Mutations at the interface between a minibinder and FliJ

The target was the flagellar protein FliJ from Alphaproteobacteria: MNKIKKEIRLFRLLEKLKKRDLYNHLNNVNLLNEELEKTNQLLSKINNIIQENTEKTDNNILGATFKNKSKVINIMSKQKHIAENKKGFLLEQKNKTDLEIAKIFIQKDKIEKKVHNKKLEFGEFQDLKLEITNRNFKKN

The starting design was a minibinder of 65 residues: SPKEREAERLIDEAARILKAAGVSEFVRELFKRWVRYYQRQTGGYEPFDAGDIADKLLFQYEISR

The predicted pose of the binder on its target:
């Protein structure tokens, strides 16, 4: 009897710990999504700067102006490469966290089923105990 | 190596600046891991010296504000 109640308390503690872990991972996913959005906005700004400096120009453009546009494109292309690497890293981290969240959901479901089955087992034990008491009363 | 020690010093300095700007510990640790990942991908420190790391982190942070 006390063993079944102790097992139910243990599984409920494990469920509480898994819920805490889930909330931490969900918060981390939110922070990762915010950083991904910032990185996408940075890439958009960089692409716009590159486009503005690569648009076709008349042959009348002075050599100094062309040289300055080429410098801007070169600098922004380097920044684009770095930002794209950051985006790939952030996506990898997000995918890992999403997998941990899925694992926690599966674990929580298993714990909930174990708690339910232990509650049914406790109820069955109480019903059997009552039936034995009733049989003894009737024999007497 | 002296380059590795200087890179870590500048990564930590950039993290302190991000902390002062209110960036959470999770995001600061994420950036430090990303810089180390990037250094490994590029074969060490040649494309990213320690000064460039700090400047690029601050530049990307300032733009994303």
């Amino acid at each position: 009897m006390n063993k079944i109640k102790k097992e139910i308390r243990l599984f409920r503690l494990l469920e509480k710990l898994k819920k805490r872990d889930l909330y931490n991972h969900l918060n981390n996913v939110n922070l990762l999504n915010e950083e991904l959005e910032k990185t996408n906005q940075l890439l958009s700004k960089i692409n716009n700067i590159i486009q503005e400096n690569t648009e076709k120009t008349d042959n009348n453009i002075l050599g100094a102006t062309f040289k300055n546009k080429s410098k801007v494109i070169n600098i922004m292309s380097k920044q684009k490469h770095i930002a794209e690497n950051k985006k790939g890293f952030l996506l990898e981290q997000k995918n890992k966290t999403d997998l941990e969240i899925a694992k926690i959901f599966i674990q929580k479901d298993k714990i909930e089923k174990k708690v339910h089955n232990k509650k049914l087992e406790f109820g069955e034990f109480q019903d059997l105990k009552l039936e034995i008491t009733n049989r003894n009363f009737k024999k007497n | 190596s002296p380059k590795e020690r200087e890179a870590e010093r500048l990564i930590d300095e950039a993290a302190r600046i991000l902390k002062a700007a209110g960036v959470s510990e999770f995001v600061r640790e994420l950036f430090k891991r990303w810089v180390r990942y990037y250094q490994r991908q590029t074969g060490g420190y040649e494309p990213f010296d320690a000064g460039d790391i700090a400047d690029k982190l601050l530049f990307q942070y300032e733009i994303s504000r």

The site lay along two helical stretches of FliJ, from N28 to K45 and from M76 to Q93, where hydrophobic residues such as L32, L42, I82 and F89 sat among polar and charged neighbours. The binder met this surface with F26, V27, L30, R33, W34, Y37 and Y38 from its second helix, and with K56, F59, Q60, I63 and S64 from its third. However reasonable they seem, all the structures and binding effects described here were computed, not measured.

Round 1. The mutation Y37A, in the binder's second helix, lowered predicted affinity relative to the starting design. The tyrosine had rested against target F89, an aromatic contact that the methyl group of alanine probably could not replace. The variant could not be placed reliably on the target.

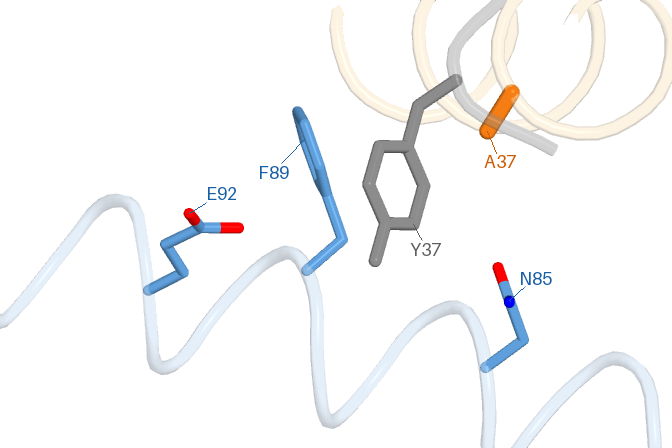
Y37A overlaid on the earlier pose, with the old side chain in gray, the new one in orange, and target N85, F89 and E92 in blue. Here and below, any dashes link polar atoms that lie close in one sampled model; only those that persist from model to model count as bonds in the text.

Round 2. F26E, near the start of the same helix, also ranked lower than the starting design. The phenylalanine had covered target N28, L31 and L32. No dependable pose emerged for the variant, but a carboxylate would be costly to strip of water beside two leucines.

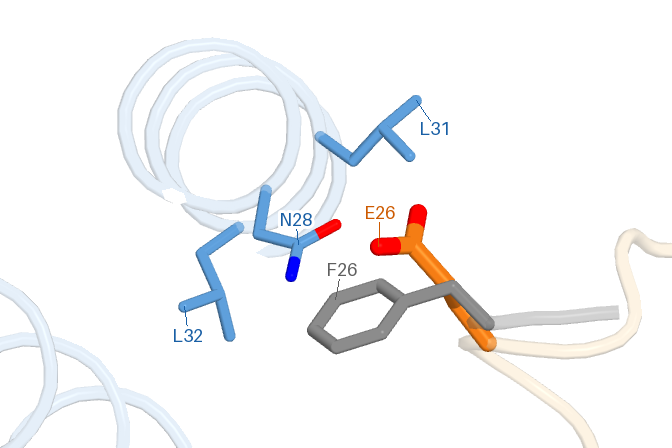
F26E superimposed on the earlier pose, beside target N28, L31 and L32.

Round 3. L30H brought a predicted loss. Binder L30 had nestled among target L32, F89, L90 and Q93, bridging both stretches of the site. A flat, polar imidazole presumably suited this largely hydrophobic hollow less well, although the variant's own placement was uncertain.

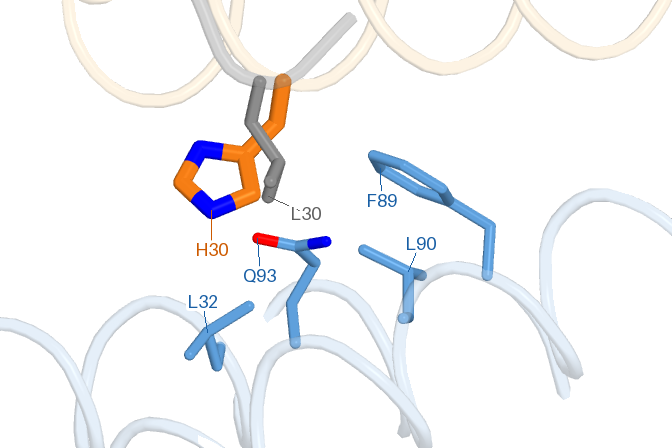
L30H laid onto the earlier pose, among target L32, F89, L90 and Q93.

Round 4. With the charge reversal R33E, predicted binding was reduced, and the starting design was retained. The arginine, on the second helix, had lain against target F89 and hydrogen-bonded to target Q93. The shorter glutamate may have been unable to do either, though there was no reliable pose to confirm this.

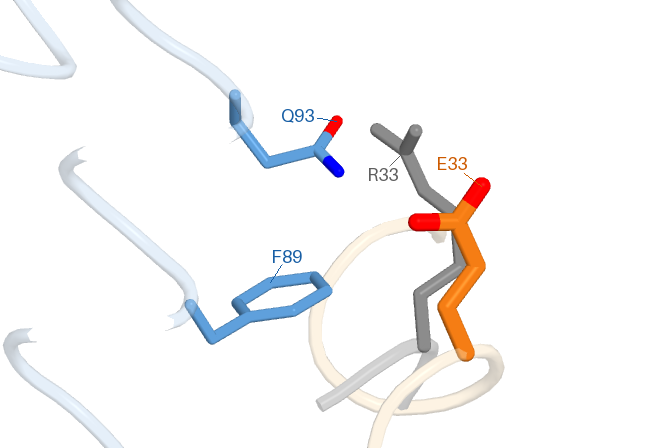
R33E overlaid on the earlier pose, with target F89 and Q93.

Round 5. K56L and Y61L, made together in the third helix, gave a large predicted gain, and both were carried forward. Where the lysine had touched only target I82, L56 fitted among target L42, Q79, I82 and A83 and made a backbone hydrogen bond with Q79. Binder D52 gained contacts with target Q79 and I82, and binder F59 reached target L42, while binder I63 lost its backbone hydrogen bond with target K45. Position 61 had no lasting target contact before or after. Better packing at position 56 was the likelier explanation, but the two contributions were not separated.

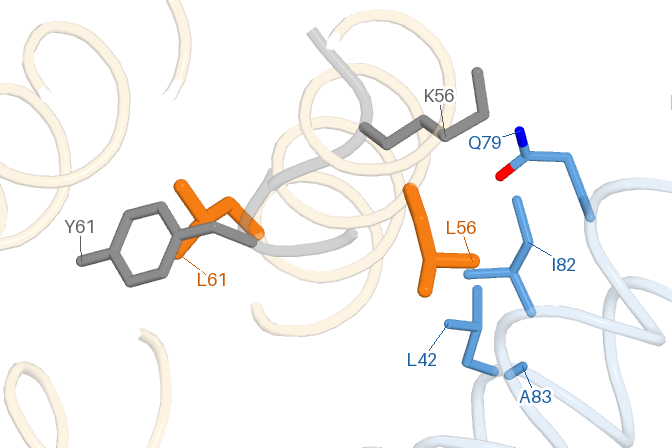
K56L and Y61L, shown with target L42, Q79, I82 and A83.

Round 6. D12E left predicted binding essentially unchanged from the best design so far and was not kept. Neither acid made steady contact with FliJ from this position in the first helix, so one extra methylene group apparently had little to alter.

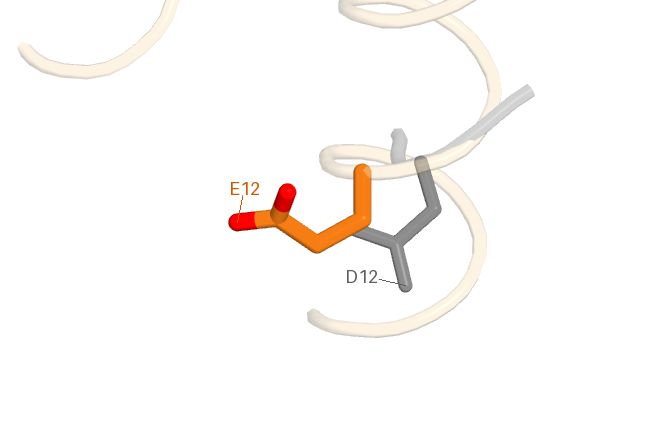
D12E, with no target residue near enough to be drawn.

Round 7. Predicted affinity fell sharply with L30P, and no trustworthy pose was obtained. Proline lacks the reach that had let leucine touch target L32, F89, L90 and Q93. It also lacks the amide hydrogen needed within a helix, so it may have distorted the second helix and displaced neighbouring interface residues.

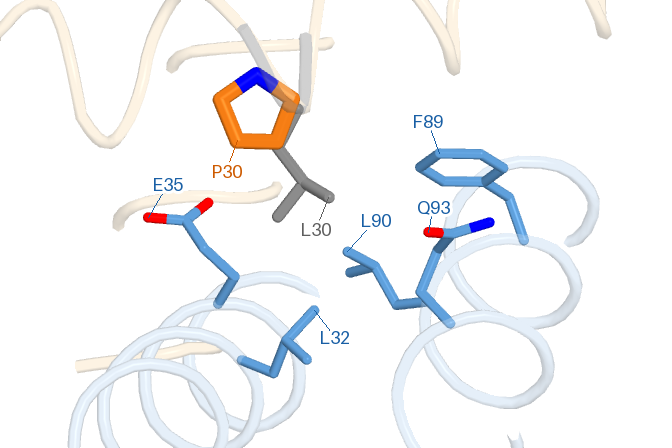
L30P superimposed on the earlier pose, near target L32, E35, F89, L90 and Q93.

Round 8. The pair L56A and Q60H ranked far lower than the best design so far. Alanine kept none of the leucine's contacts with target L42, Q79, I82 and A83, and binder D52 lost its hold on target Q79 and I82. Binder Q60 had hydrogen-bonded to target E35 and K86 and leaned on target K38, whereas H60 retained only the bond to K86. Both mutations thinned the contacts of the third helix, so neither could take the blame alone.

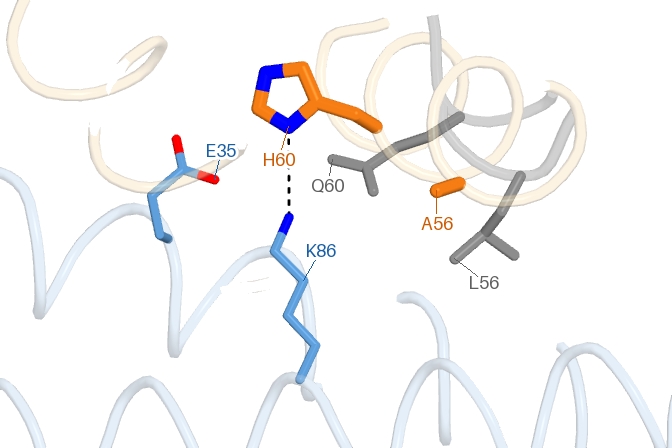
Q60H and L56A with target E35 and K86, the old binder laid onto the new pose.

Round 9. L30K produced a large predicted loss. The variant's binding geometry was unresolved, but a lysine in the leucine's place would have brought a charge among target L32, F89 and L90. Together with the histidine and proline results, this suggested that position 30 needed a side chain both nonpolar and comfortable in a helix.

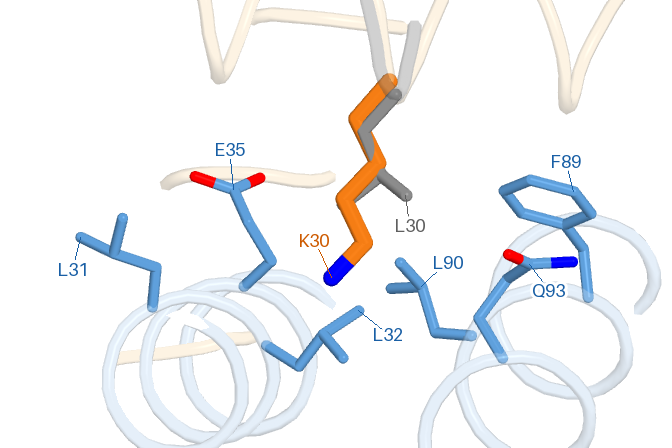
L30K overlaid on the earlier pose, with target L31, L32, E35, F89, L90 and Q93.

Round 10. Y37L was expected to reduce affinity greatly. In the best design so far, the tyrosine lay across target N85 and F89, and the leucine variant yielded no convincing pose. Since alanine had also ranked lower, hydrophobicity alone seemed insufficient here, and the length or flat face of the ring probably mattered.

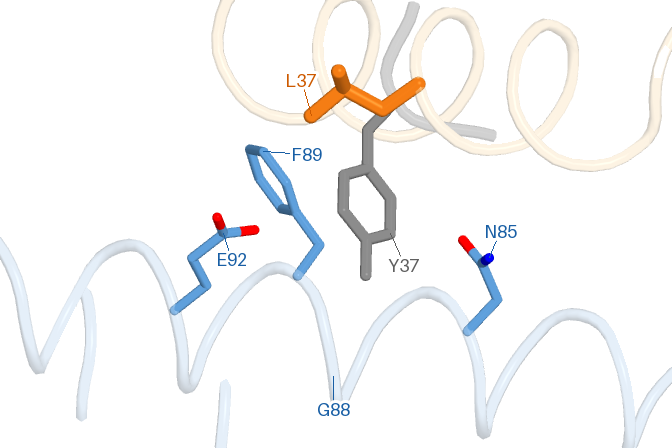
L37 and the replaced Y37 in the earlier pose, beside target N85, G88, F89 and E92.

Round 11. V27H combined with L56F ranked about level with the best design so far, and neither was adopted. H27 turned the valine's packing against target E35 into a hydrogen bond, while F56 kept target L42, I82 and A83 and exchanged Q79 for K86. Elsewhere, binder Y37 reached target G88 and E92, and binder R40 formed a salt bridge with E92. Against this, binder L30 lost contact with target Q93, and binder Q41 and D52 lost hydrogen bonds to target N85 and Q79, respectively. These changes may have roughly cancelled.

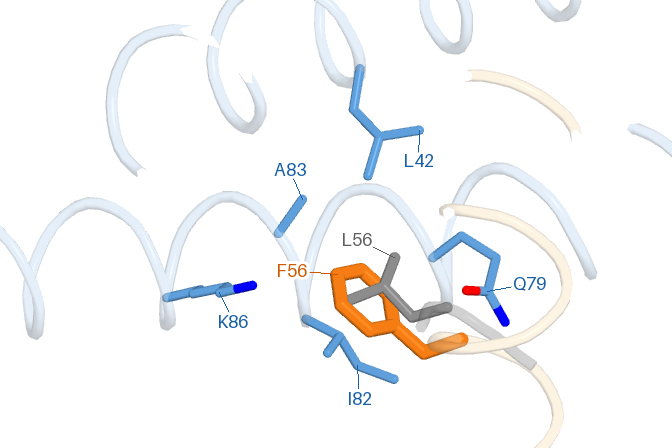
L56F among target L42, Q79, I82, A83 and K86.

Round 12. When R33Y and F59V were introduced together, predicted binding was strongly reduced. Binder R33 had rested on target F89, and F59, on the third helix, had spanned target L42, I46 and M76. Valine is small for such a patch and less suited to a helix, while tyrosine may have fitted poorly in place of the flexible arginine. Without a reliable pose or either single mutation, the loss could not be apportioned.

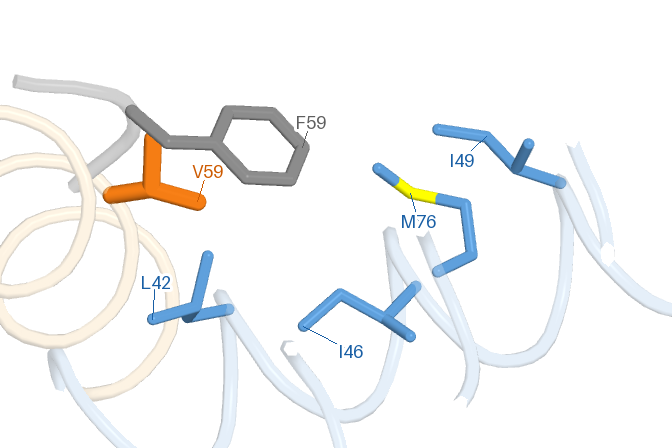
F59V laid onto the earlier pose, near target L42, I46, I49 and M76.

Round 13. Predicted affinity rose with L56H, which became part of the best design so far. Histidine preserved the contact with target I82 and the backbone hydrogen bond with target Q79. It gave up target L42 and A83, but both touched and hydrogen-bonded to target K86. Binder Q60 traded its own bond to K86 for one to the backbone of target K38, and binder F59 lost target I46. The result suggested that this partly polar site rewarded a side chain that could fill space and form a hydrogen bond at once.

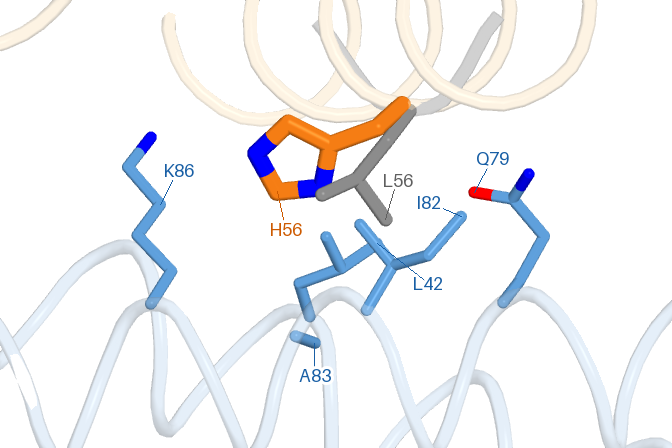
L56H with target L42, Q79, I82, A83 and K86.

Round 14. V27H, this time alone, ranked lower and was set aside. Histidine again hydrogen-bonded to target E35, and binder Y37 again reached target G88 and E92. Binder L30 lost target Q93, binder Q41 lost its bond to target N85, and the bond from binder H56 to target Q79 no longer used the backbone. The new hydrogen bond apparently did not repay this rearrangement. In round 11, the phenylalanine at position 56 may have masked or offset such a cost.

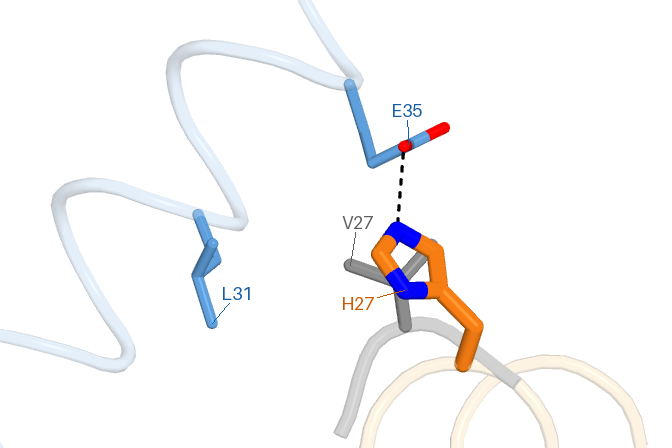
V27H beside target L31 and E35.

Round 15. Q39I, in the second helix, improved predicted binding and was carried forward. Neither residue made sustained contact with FliJ, and the only added contact was between binder D52 and target K78. Isoleucine may have steadied the binder's own fold, but the contacts did not establish a cause.

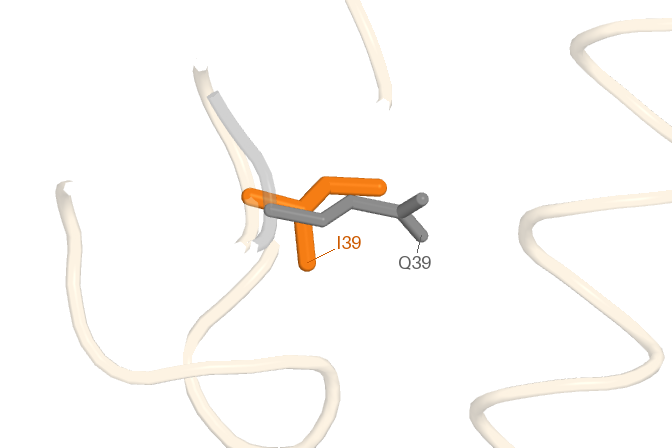
Q39I, with no target residue within drawing range.

Round 16. Y37F made no appreciable difference to predicted affinity, so the tyrosine stayed. Phenylalanine lay against target N85 and F89 just as tyrosine had. Set beside the predicted losses with alanine and leucine, this implied that the aromatic ring did the work and the hydroxyl group was dispensable.

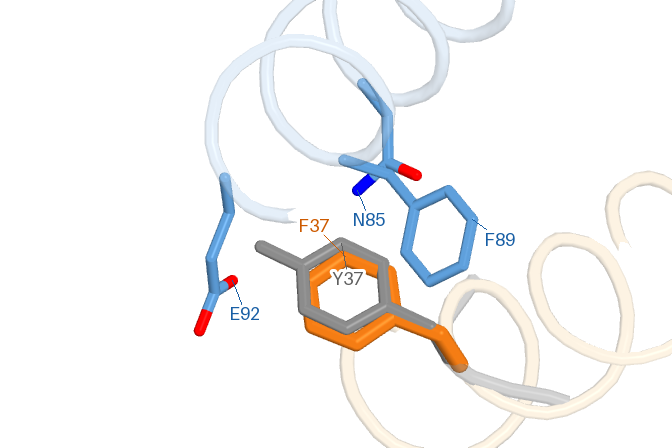
Y37F next to target N85, F89 and E92.

Round 17. With I63Q, near the end of the third helix, predicted binding was about the same, and the isoleucine was retained. Glutamine kept the contacts with target Q41 and L42, lost target K45 and added a hydrogen bond to the backbone of L42. Binder Q60 switched its bond from the backbone of target K38 back to target K86. This edge of the site appeared to accept a polar contact in exchange for some packing.

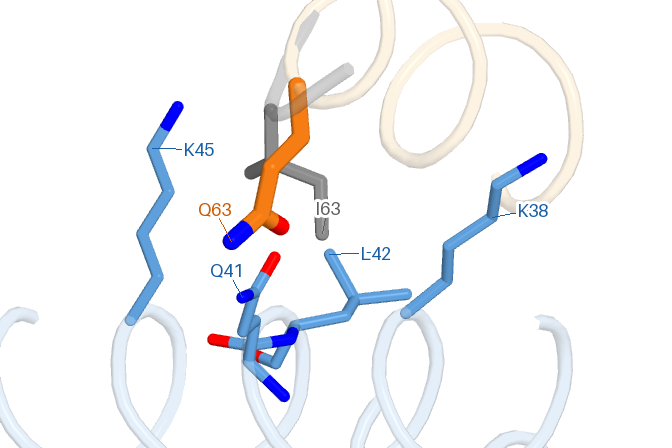
I63Q with target K38, Q41, L42 and K45.

The best design overall was that of round 15, which differed from the start by Q39I, K56H and Y61L. It ranked far higher than the starting design, and its interface was predicted with confidence.

Its sequence was: SPKEREAERLIDEAARILKAAGVSEFVRELFKRWVRYYIRQTGGYEPFDAGDIADHLLFQLEISR

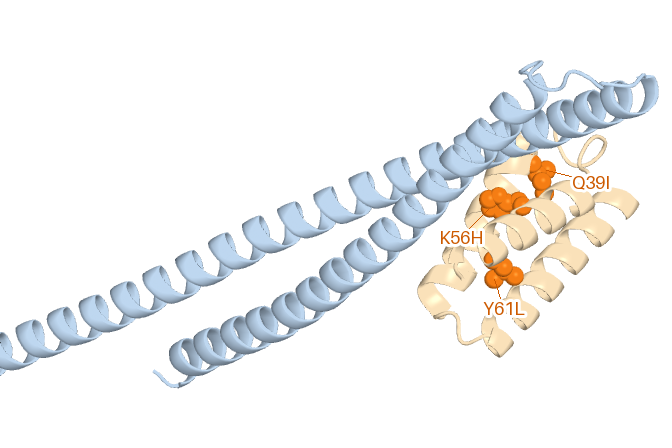
The whole final complex, with the target in pale blue, the binder in pale orange and the side chains that differ from the start as orange spheres.

Taken together, the predictions favored a binder whose second helix presented a hydrophobic and aromatic face to FliJ. That meant a nonpolar ring at position 26 against target L31 and L32, leucine at 30 among target L32, F89 and L90, and tyrosine or phenylalanine at 37 against target N85 and F89. Arginine at 33 added packing on target F89 and a hydrogen bond to target Q93, and valine was preferred to histidine at 27. Binder W34 and Y38 covered the region around target I82 and N85, although neither was varied.

On the third helix, the predictions favored a sizeable side chain at position 56, best of all histidine, which combined packing on target I82 with a hydrogen bond to target K86. Binder D52, F59 and Q60 extended this face, though none was tested alone, and position 63 accepted isoleucine or glutamine. Away from the interface, isoleucine was favored at 39, while the separate value of L61 remained unknown. The changes to avoid were an acid at 26 or 33, a polar residue or proline at 30, loss of the ring at 37 and, on the weaker evidence of paired mutations, small side chains at 56 and 59.